Side-chain replacements in a minibinder against a halobacterial output domain

An acidic protein surface poses a chemical problem: its carboxylates are well solvated, so a binder must repay the cost of displacing their water while also fitting the nonpolar patches between them. Such a site, formed mostly by helices and loops, was presented to a 92-residue minibinder by a halobacterial output domain-containing protein from Haloarcula. All structures and binding outcomes here were computed, and none was measured.

Target sequence: MSLEWNETETVFWANQYESPSEAIVTAIAAKESVTETSLPPLYNQIDPDALDTLVAGQSTDDIQISFTYSGYTIRIRDSETIEITPT

Starting binder, the initial lead: MKELIEKLKKYTEKNPVSAMQQEFWKALQDVYRSIEKLEKGEITLEELKEIIEENKERVKNVPPDSPQYKKRKKRVLRLLDKLIEEVEKEMQ

A model of the two together, with the target as the first chain:
């Protein structure tokens, strides 16, 4: 069985996490088998409050956010899911 | 002591520090590192309590810039209060 190094993971965050920011760091920590405290802070790449406000406050599918974090490409295209792809 | 450490870690796991904006990240990293130091016997319960209280004041002084920021600030302050409460119970 191959590792999932090259595959996109889709995270349905809204019922599991307080915010998209928390979902991103927690999902990546799990993929890396590390505690989230060992990851670089998300704020180096994007303001977590701004991200959460844009994503969590939206009810449409018009969102288009993409950035890199901790060796992953993060892509958000709606208010319910986050796509995480190894860079 | 082991039970205290496990309880403190359970609270911190619900509040991932790497998702915090910079000022909350700074405060919580100091606290979370200090819990690890307590576990290793490098500081005392009294020292941990002082560190948490200092960082609570630091967080109180972060100005709110948005509704989400204000919500996050309240959540962080509640976390720190719970950590202090648990440490104080153990000190009895």
């Amino acid at each position: 069985m191959s590792l999932e190094w090259n595959e996109t993971e889709t995270v349905f965050w809204a019922n599991q996490y307080e915010s998209p920011s928390e979902a991103i760091v927690t999902a990546i920590a799990a993929k890396e088998s590390v505690t989230e405290t060992s990851l670089p802070p998300l704020y180096n790449q994007i303001d977590p409050d701004a991200l959460d406000t844009l994503v969590a406050g939206q009810s449409t599918d018009d969102i288009q956010i993409s950035f890199t974090y901790s060796g992953y490409t993060i892509r958000i295209r709606d208010s319910e899911t986050i796509e995480i792809t190894p860079t | 002591m082991k039970e205290l450490i496990e309880k403190l870690k359970k609270y911190t796991e619900k509040n991932p520090v790497s998702a915090m904006q910079q000022e909350f990240w700074k405060a919580l990293q100091d606290v979370y590192r200090s819990i690890e130091k307590l576990e290793k016997g490098e500081i005392t319960l009294e020292e941990l309590k002082e560190i948490i209280e200092e960082n609570k004041e630091r967080v109180k002084n972060v100005p709110p810039d948005s509704p989400q920021y204000k919500k996050r600030k309240k959540r962080v302050l509640r976390l720190l209060d719970k950590l202090i409460e648990e440490v104080e119970k153990e000190m009895q």

1. With proline in place of Gln22, tyrosine in place of Trp25 and lysine in place of Arg72, the binder was predicted to bind better. Pro22 and Tyr25 kept their predecessors' contacts with target Tyr43, and Tyr25 also lay against target Pro41. In helix 4, position 72 exchanged salt bridges to target Glu22 and Asp52 for one to target Asp49. No single replacement could be credited, and all three entered the current lead.

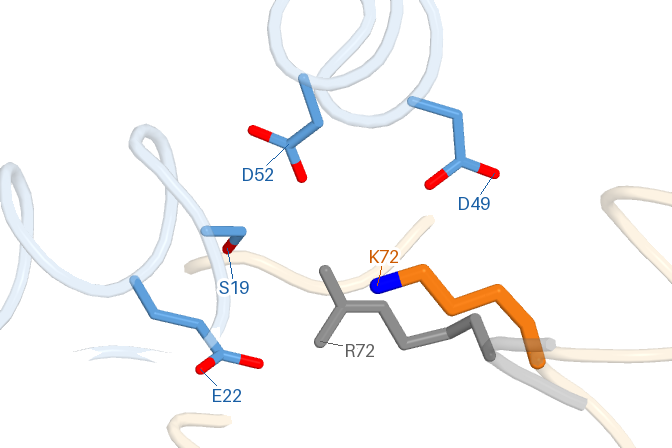
Lysine in place of Arg72, with the old side chain gray, the new one orange, and target Ser19, Glu22, Asp49 and Asp52 blue. Each close-up shows one of several predicted models, with close polar atoms joined by dashes; the discussion ignores those that don't recur across predictions.

2. Phenylalanine in place of Gln68 was predicted to be neutral. Either side chain rested against target Asp49 from helix 4, suggesting that an aromatic ring offered little extra beside this carboxylate. The lead kept glutamine.

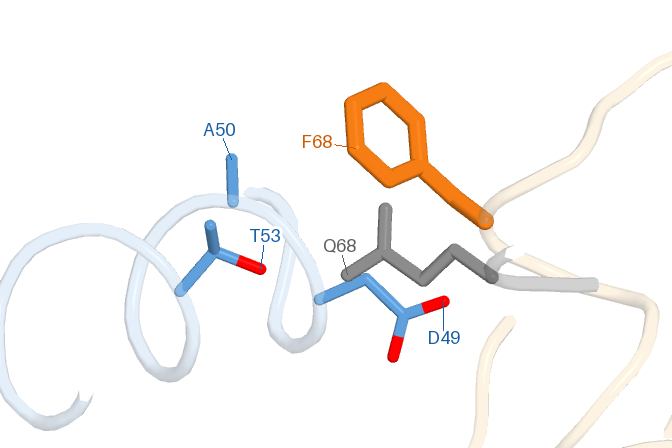
Phenylalanine in place of Gln68, with target Asp49, Ala50 and Thr53.

3. Arginine in place of Lys56 ranked about the same as the current lead and was not kept. This exchange in helix 3 conserved the charge, and neither residue touched the target consistently.

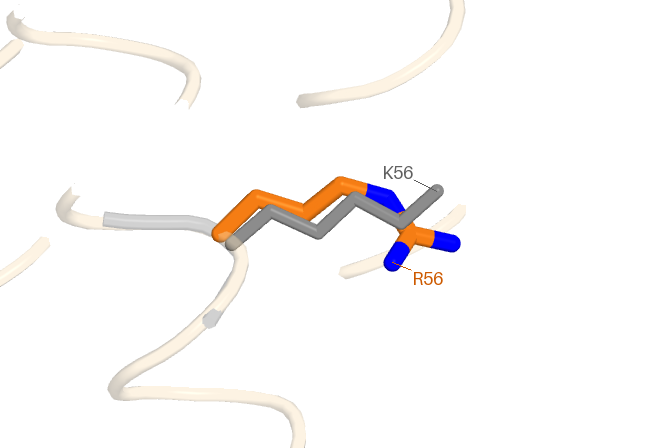
Arginine in place of Lys56, with no target residue close enough to draw.

4. Aspartate in place of Pro22, with glutamine in place of Arg75, made predicted binding far weaker. Pro22 had leaned on target Tyr43, and Arg75 had paired with target Glu22. The discarded variant could not be placed reliably, but losing a nonpolar contact or becoming more negative beside an acidic surface could each have hurt.

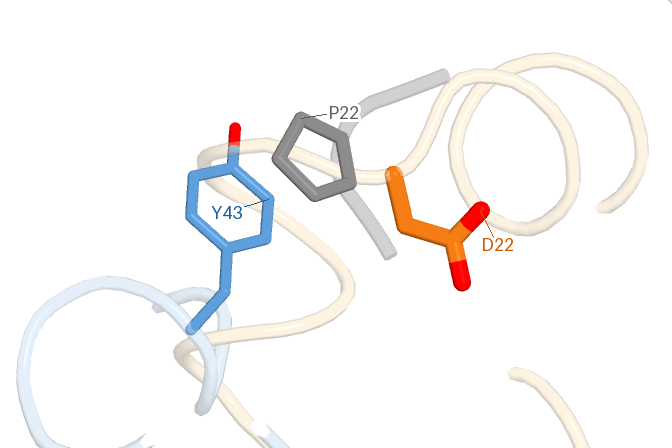
Aspartate in place of Pro22, laid onto the earlier design's pose, with target Tyr43.

5. Glutamate in place of both Lys26 and Pro64 was computed to be favorable, and the pair was carried forward. Neither position, in helix 2 and a loop respectively, engaged the target steadily before or after. Binder Lys72 lost its salt bridge, while binder Ser18 regained a hydrogen bond to the backbone of target Leu39. That bond had also appeared in the neutral variants, so the contacts left the gain unexplained.

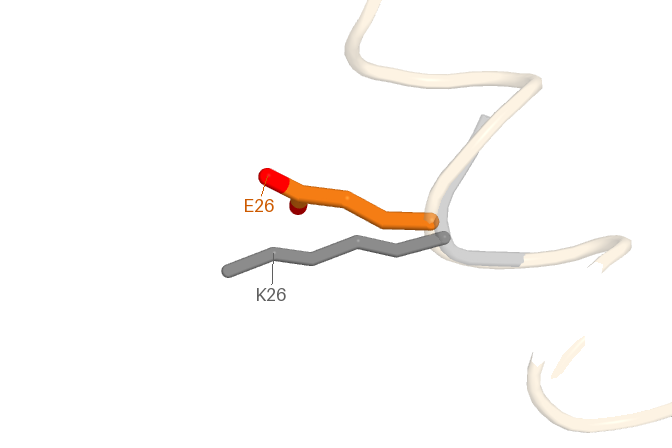
Glutamate in place of Lys26, with no target residue within drawing range.

6. The variant with glutamate in place of Tyr32 ranked far worse. The tyrosine, in helix 2, had covered target Thr37, and without it no dependable binding arrangement emerged. Trading a broad ring for a negative charge near target Glu36 probably cost packing and added repulsion. Tyr32 stayed.

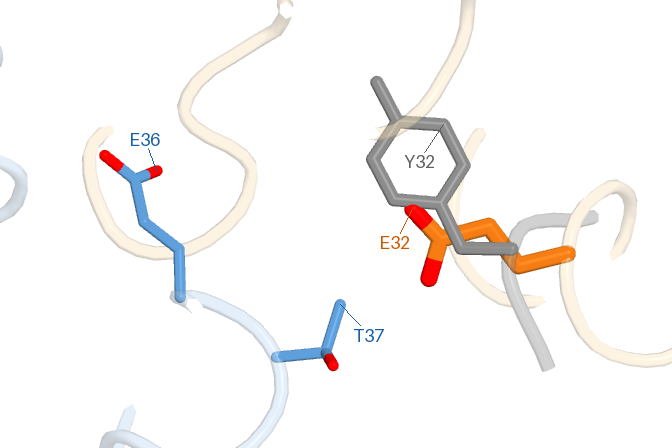
Glutamate in place of Tyr32, with target Glu36 and Thr37.

7. Phenylalanine in place of Gln21 and tryptophan in place of Tyr69 were together predicted to be strongly deleterious. Gln21 had hydrogen-bonded to target Asp49, which Tyr69 only grazed. Phenylalanine cannot supply that bond, and either larger ring might have crowded the site, although the variant's placement was too uncertain to tell. Neither was kept.

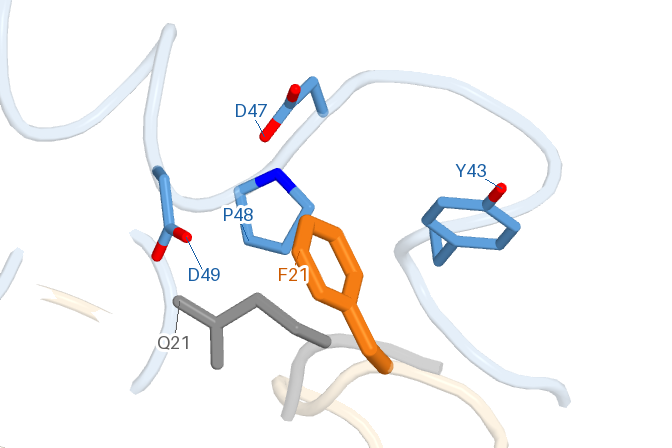
Phenylalanine in place of Gln21, with target Tyr43, Asp47, Pro48 and Asp49.

8. Predicted binding was stronger with phenylalanine in place of Met20. At this loop position, methionine had merely brushed target Tyr43 and Pro48, whereas the ring settled against target Glu22. This firmer contact may have outweighed the packing lost between binder Pro16 and target Val25, and between binder Val17 and target Thr37. Phe20 joined the lead.

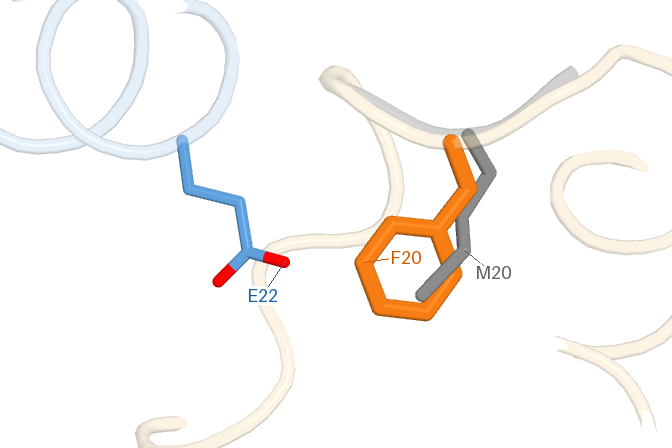
Phenylalanine in place of Met20, with target Glu22.

9. Phenylalanine in place of Val17, combined with methionine in place of Tyr32, was computed to be unfavorable and was dropped. Phe17 reached target Thr37, but Met32 scarcely did. Position 17 lost its backbone hydrogen bond to target Glu36, and binder Ser18 lost some of its bonds to the same residue. A disturbed loop was a plausible cause, despite a new salt bridge from binder Lys72 to target Glu22.

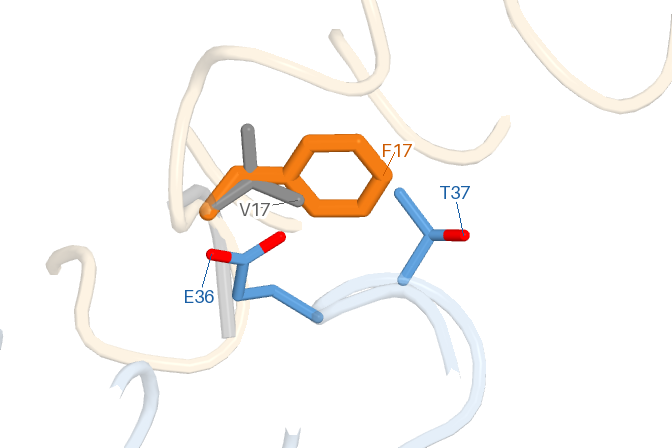
Phenylalanine in place of Val17, with target Glu36 and Thr37.

10. With glycine in place of Gln21, the binder was predicted to bind worse. The hydrogen bond and packing with target Asp49 gave way to glancing contacts with target Tyr43 and Pro48, and binder Glu23 came close to Asp49, a like charge. This lone replacement suggested that the glutamine amide was a useful partner for the carboxylate, and the lead retained it.

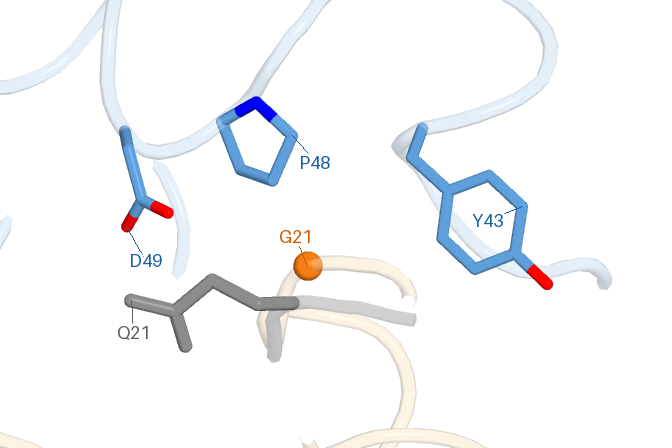
Glycine in place of Gln21, with target Tyr43, Pro48 and Asp49.

11. Methionine in place of Gln29 and leucine in place of Lys49 ranked better as a pair, giving a new lead. Met29, in helix 2, touched target Thr37 as glutamine had, perhaps suiting the threonine's methyl group better. Binder position 49, in helix 3, remained without a steady partner. The unchanged contacts could not show which replacement mattered.

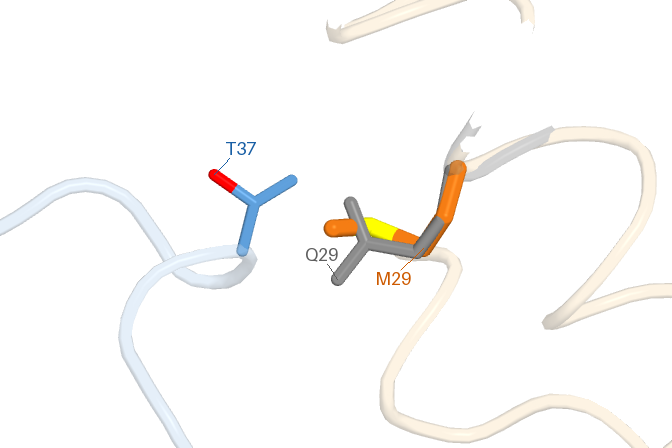
Methionine in place of Gln29, with target Thr37.

12. Leucine in place of Ala19, with asparagine in place of Gln21, was predicted to bind far worse. Ala19 had nestled among target Ser21, Glu22 and Val25, where leucine may not have fitted, and the shorter amide may have met target Asp49 less well. No trustworthy complex was obtained, and the lead stood.

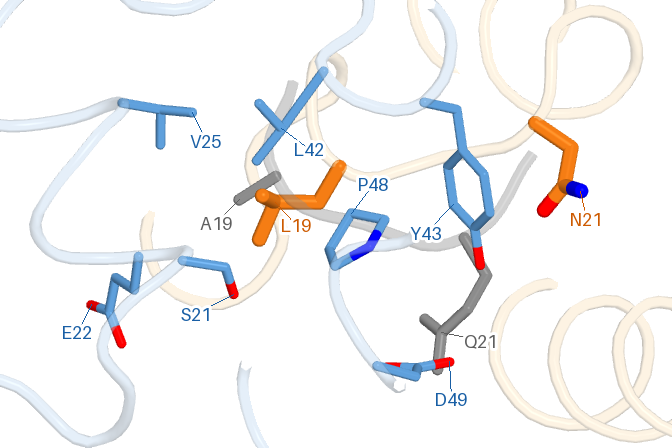
Leucine in place of Ala19 and asparagine in place of Gln21, with target residues including Ser21, Glu22, Val25 and Asp49.

13. Threonine in place of Ala19 and phenylalanine in place of Tyr25 also ranked far worse and were set aside. The binder's position became uncertain. Threonine added a branch beside target Val25, while phenylalanine removed the hydroxyl from the ring facing target Pro41 and Tyr43. Crowding at position 19 would fit both this variant and variant 12, though neither isolated it.

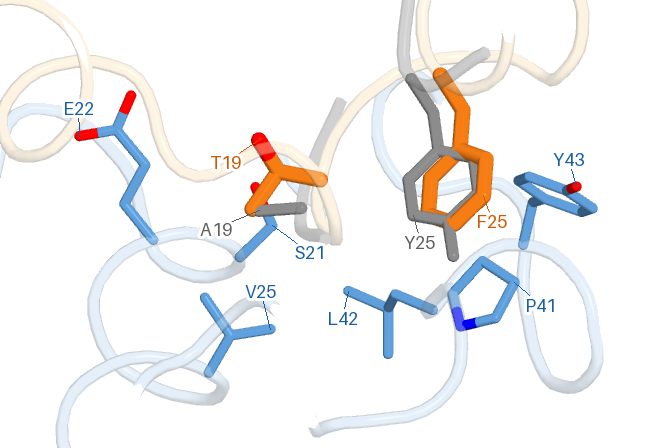
Threonine in place of Ala19 and phenylalanine in place of Tyr25, with target residues including Val25, Pro41 and Tyr43.

14. Tyrosine in place of Val17, alongside methionine in place of Ser18, left predicted binding far weaker. Tyr17 touched target Thr37, and Met18 added packing with target Thr37 and Pro41 while keeping the backbone bond to target Leu42. However, the loop's hydrogen bonds to target Glu36 and Leu39 vanished. Nonpolar bulk apparently could not compensate, and the lead was unchanged.

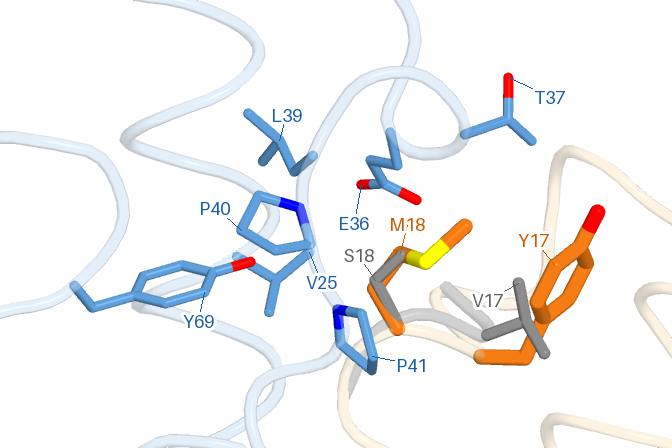
Methionine in place of Ser18 and tyrosine in place of Val17, with target residues including Val25, Glu36, Thr37 and Leu39.

15. Glutamine in place of both Pro22 and Met29, with arginine in place of Lys72, was computed to be highly unfavorable. These restored starting residues were not kept. Gln22 still met target Tyr43, while Gln29 made only faint contact with target Thr37. Binder Arg72 and Arg75 gained salt bridges to target Glu22 and Glu18, respectively, so the contacts hardly explained the large drop. Proline may have helped by stiffening the start of helix 2.

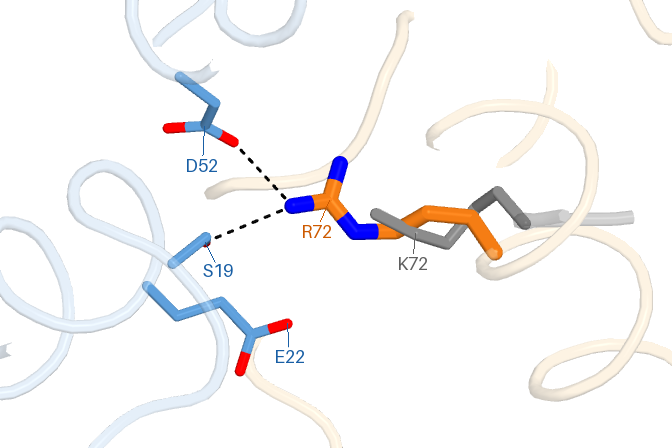
Arginine in place of Lys72, with target Ser19, Glu22 and Asp52.

16. Valine in place of Ser18, asparagine in place of Gln21 and isoleucine in place of Tyr25 were jointly predicted to be strongly deleterious. Val18 kept the backbone bond to target Leu42 but lost the hydrogen bonds to target Glu36 and Leu39, much as methionine had. Asn21 still bonded to target Asp49, with less packing, and Ile25 reached target Tyr43 but not Pro41. Any of these losses could have contributed, and the variant was discarded.

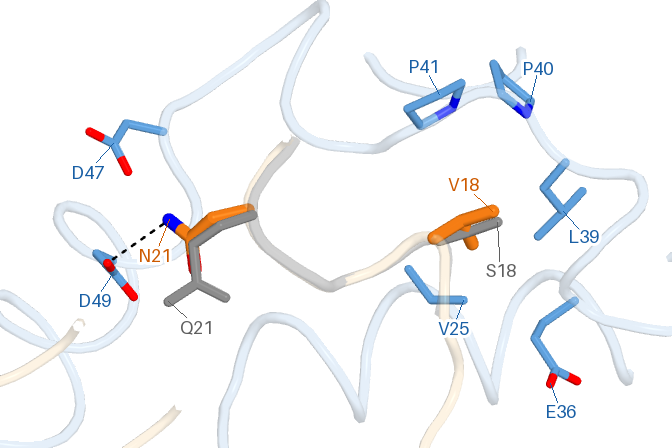
Valine in place of Ser18 and asparagine in place of Gln21, with target residues including Val25, Glu36, Leu39 and Asp49.

Variant 11 was the best design overall, predicted to bind far better than the start and with a confidently modelled interface. It carried Phe20, Pro22, Tyr25, Glu26, Met29, Leu49, Glu64 and Lys72.

Final binder: MKELIEKLKKYTEKNPVSAFQPEFYEALMDVYRSIEKLEKGEITLEELLEIIEENKERVKNVPEDSPQYKKKKKRVLRLLDKLIEEVEKEMQ

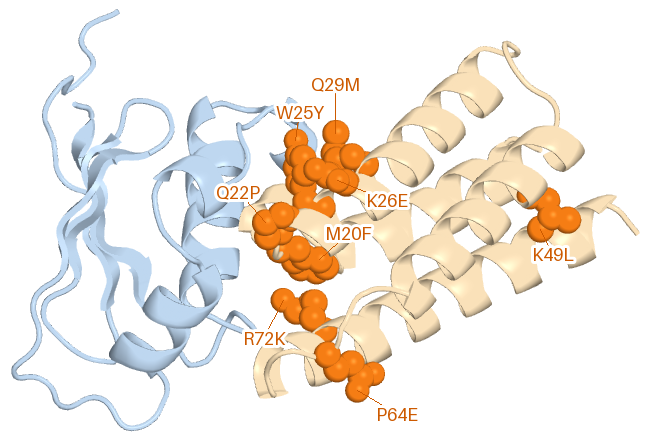
The final complex, with the target pale blue, the binder pale orange and side chains that differ from the start as orange spheres.

The predictions favored a closely fitted binder loop from Pro16 to Gln21. Val17 offered its backbone to target Glu36, the small, polar Ser18 hydrogen-bonded to target Glu36, Leu39 and Leu42, and Ala19 fitted against target Val25. Phenylalanine was preferred to methionine at binder position 20, and Gln21 supplied an amide for target Asp49.

On the binder's helix 2, the favored side chains were nonpolar or aromatic: Pro22 and Tyr25 against target Tyr43, and Met29 and Tyr32 against target Thr37. From helix 4, Arg75 paired with target Glu22, while Gln68 hydrogen-bonded to target Thr53 but tolerated replacement.

The predictions argued against glycine at binder position 21, glutamate at 32 and, less certainly because other replacements accompanied them, larger side chains at 17 to 19. Extra salt bridges did not rescue variants that had lost hydrogen bonds or packing, even against this acidic target.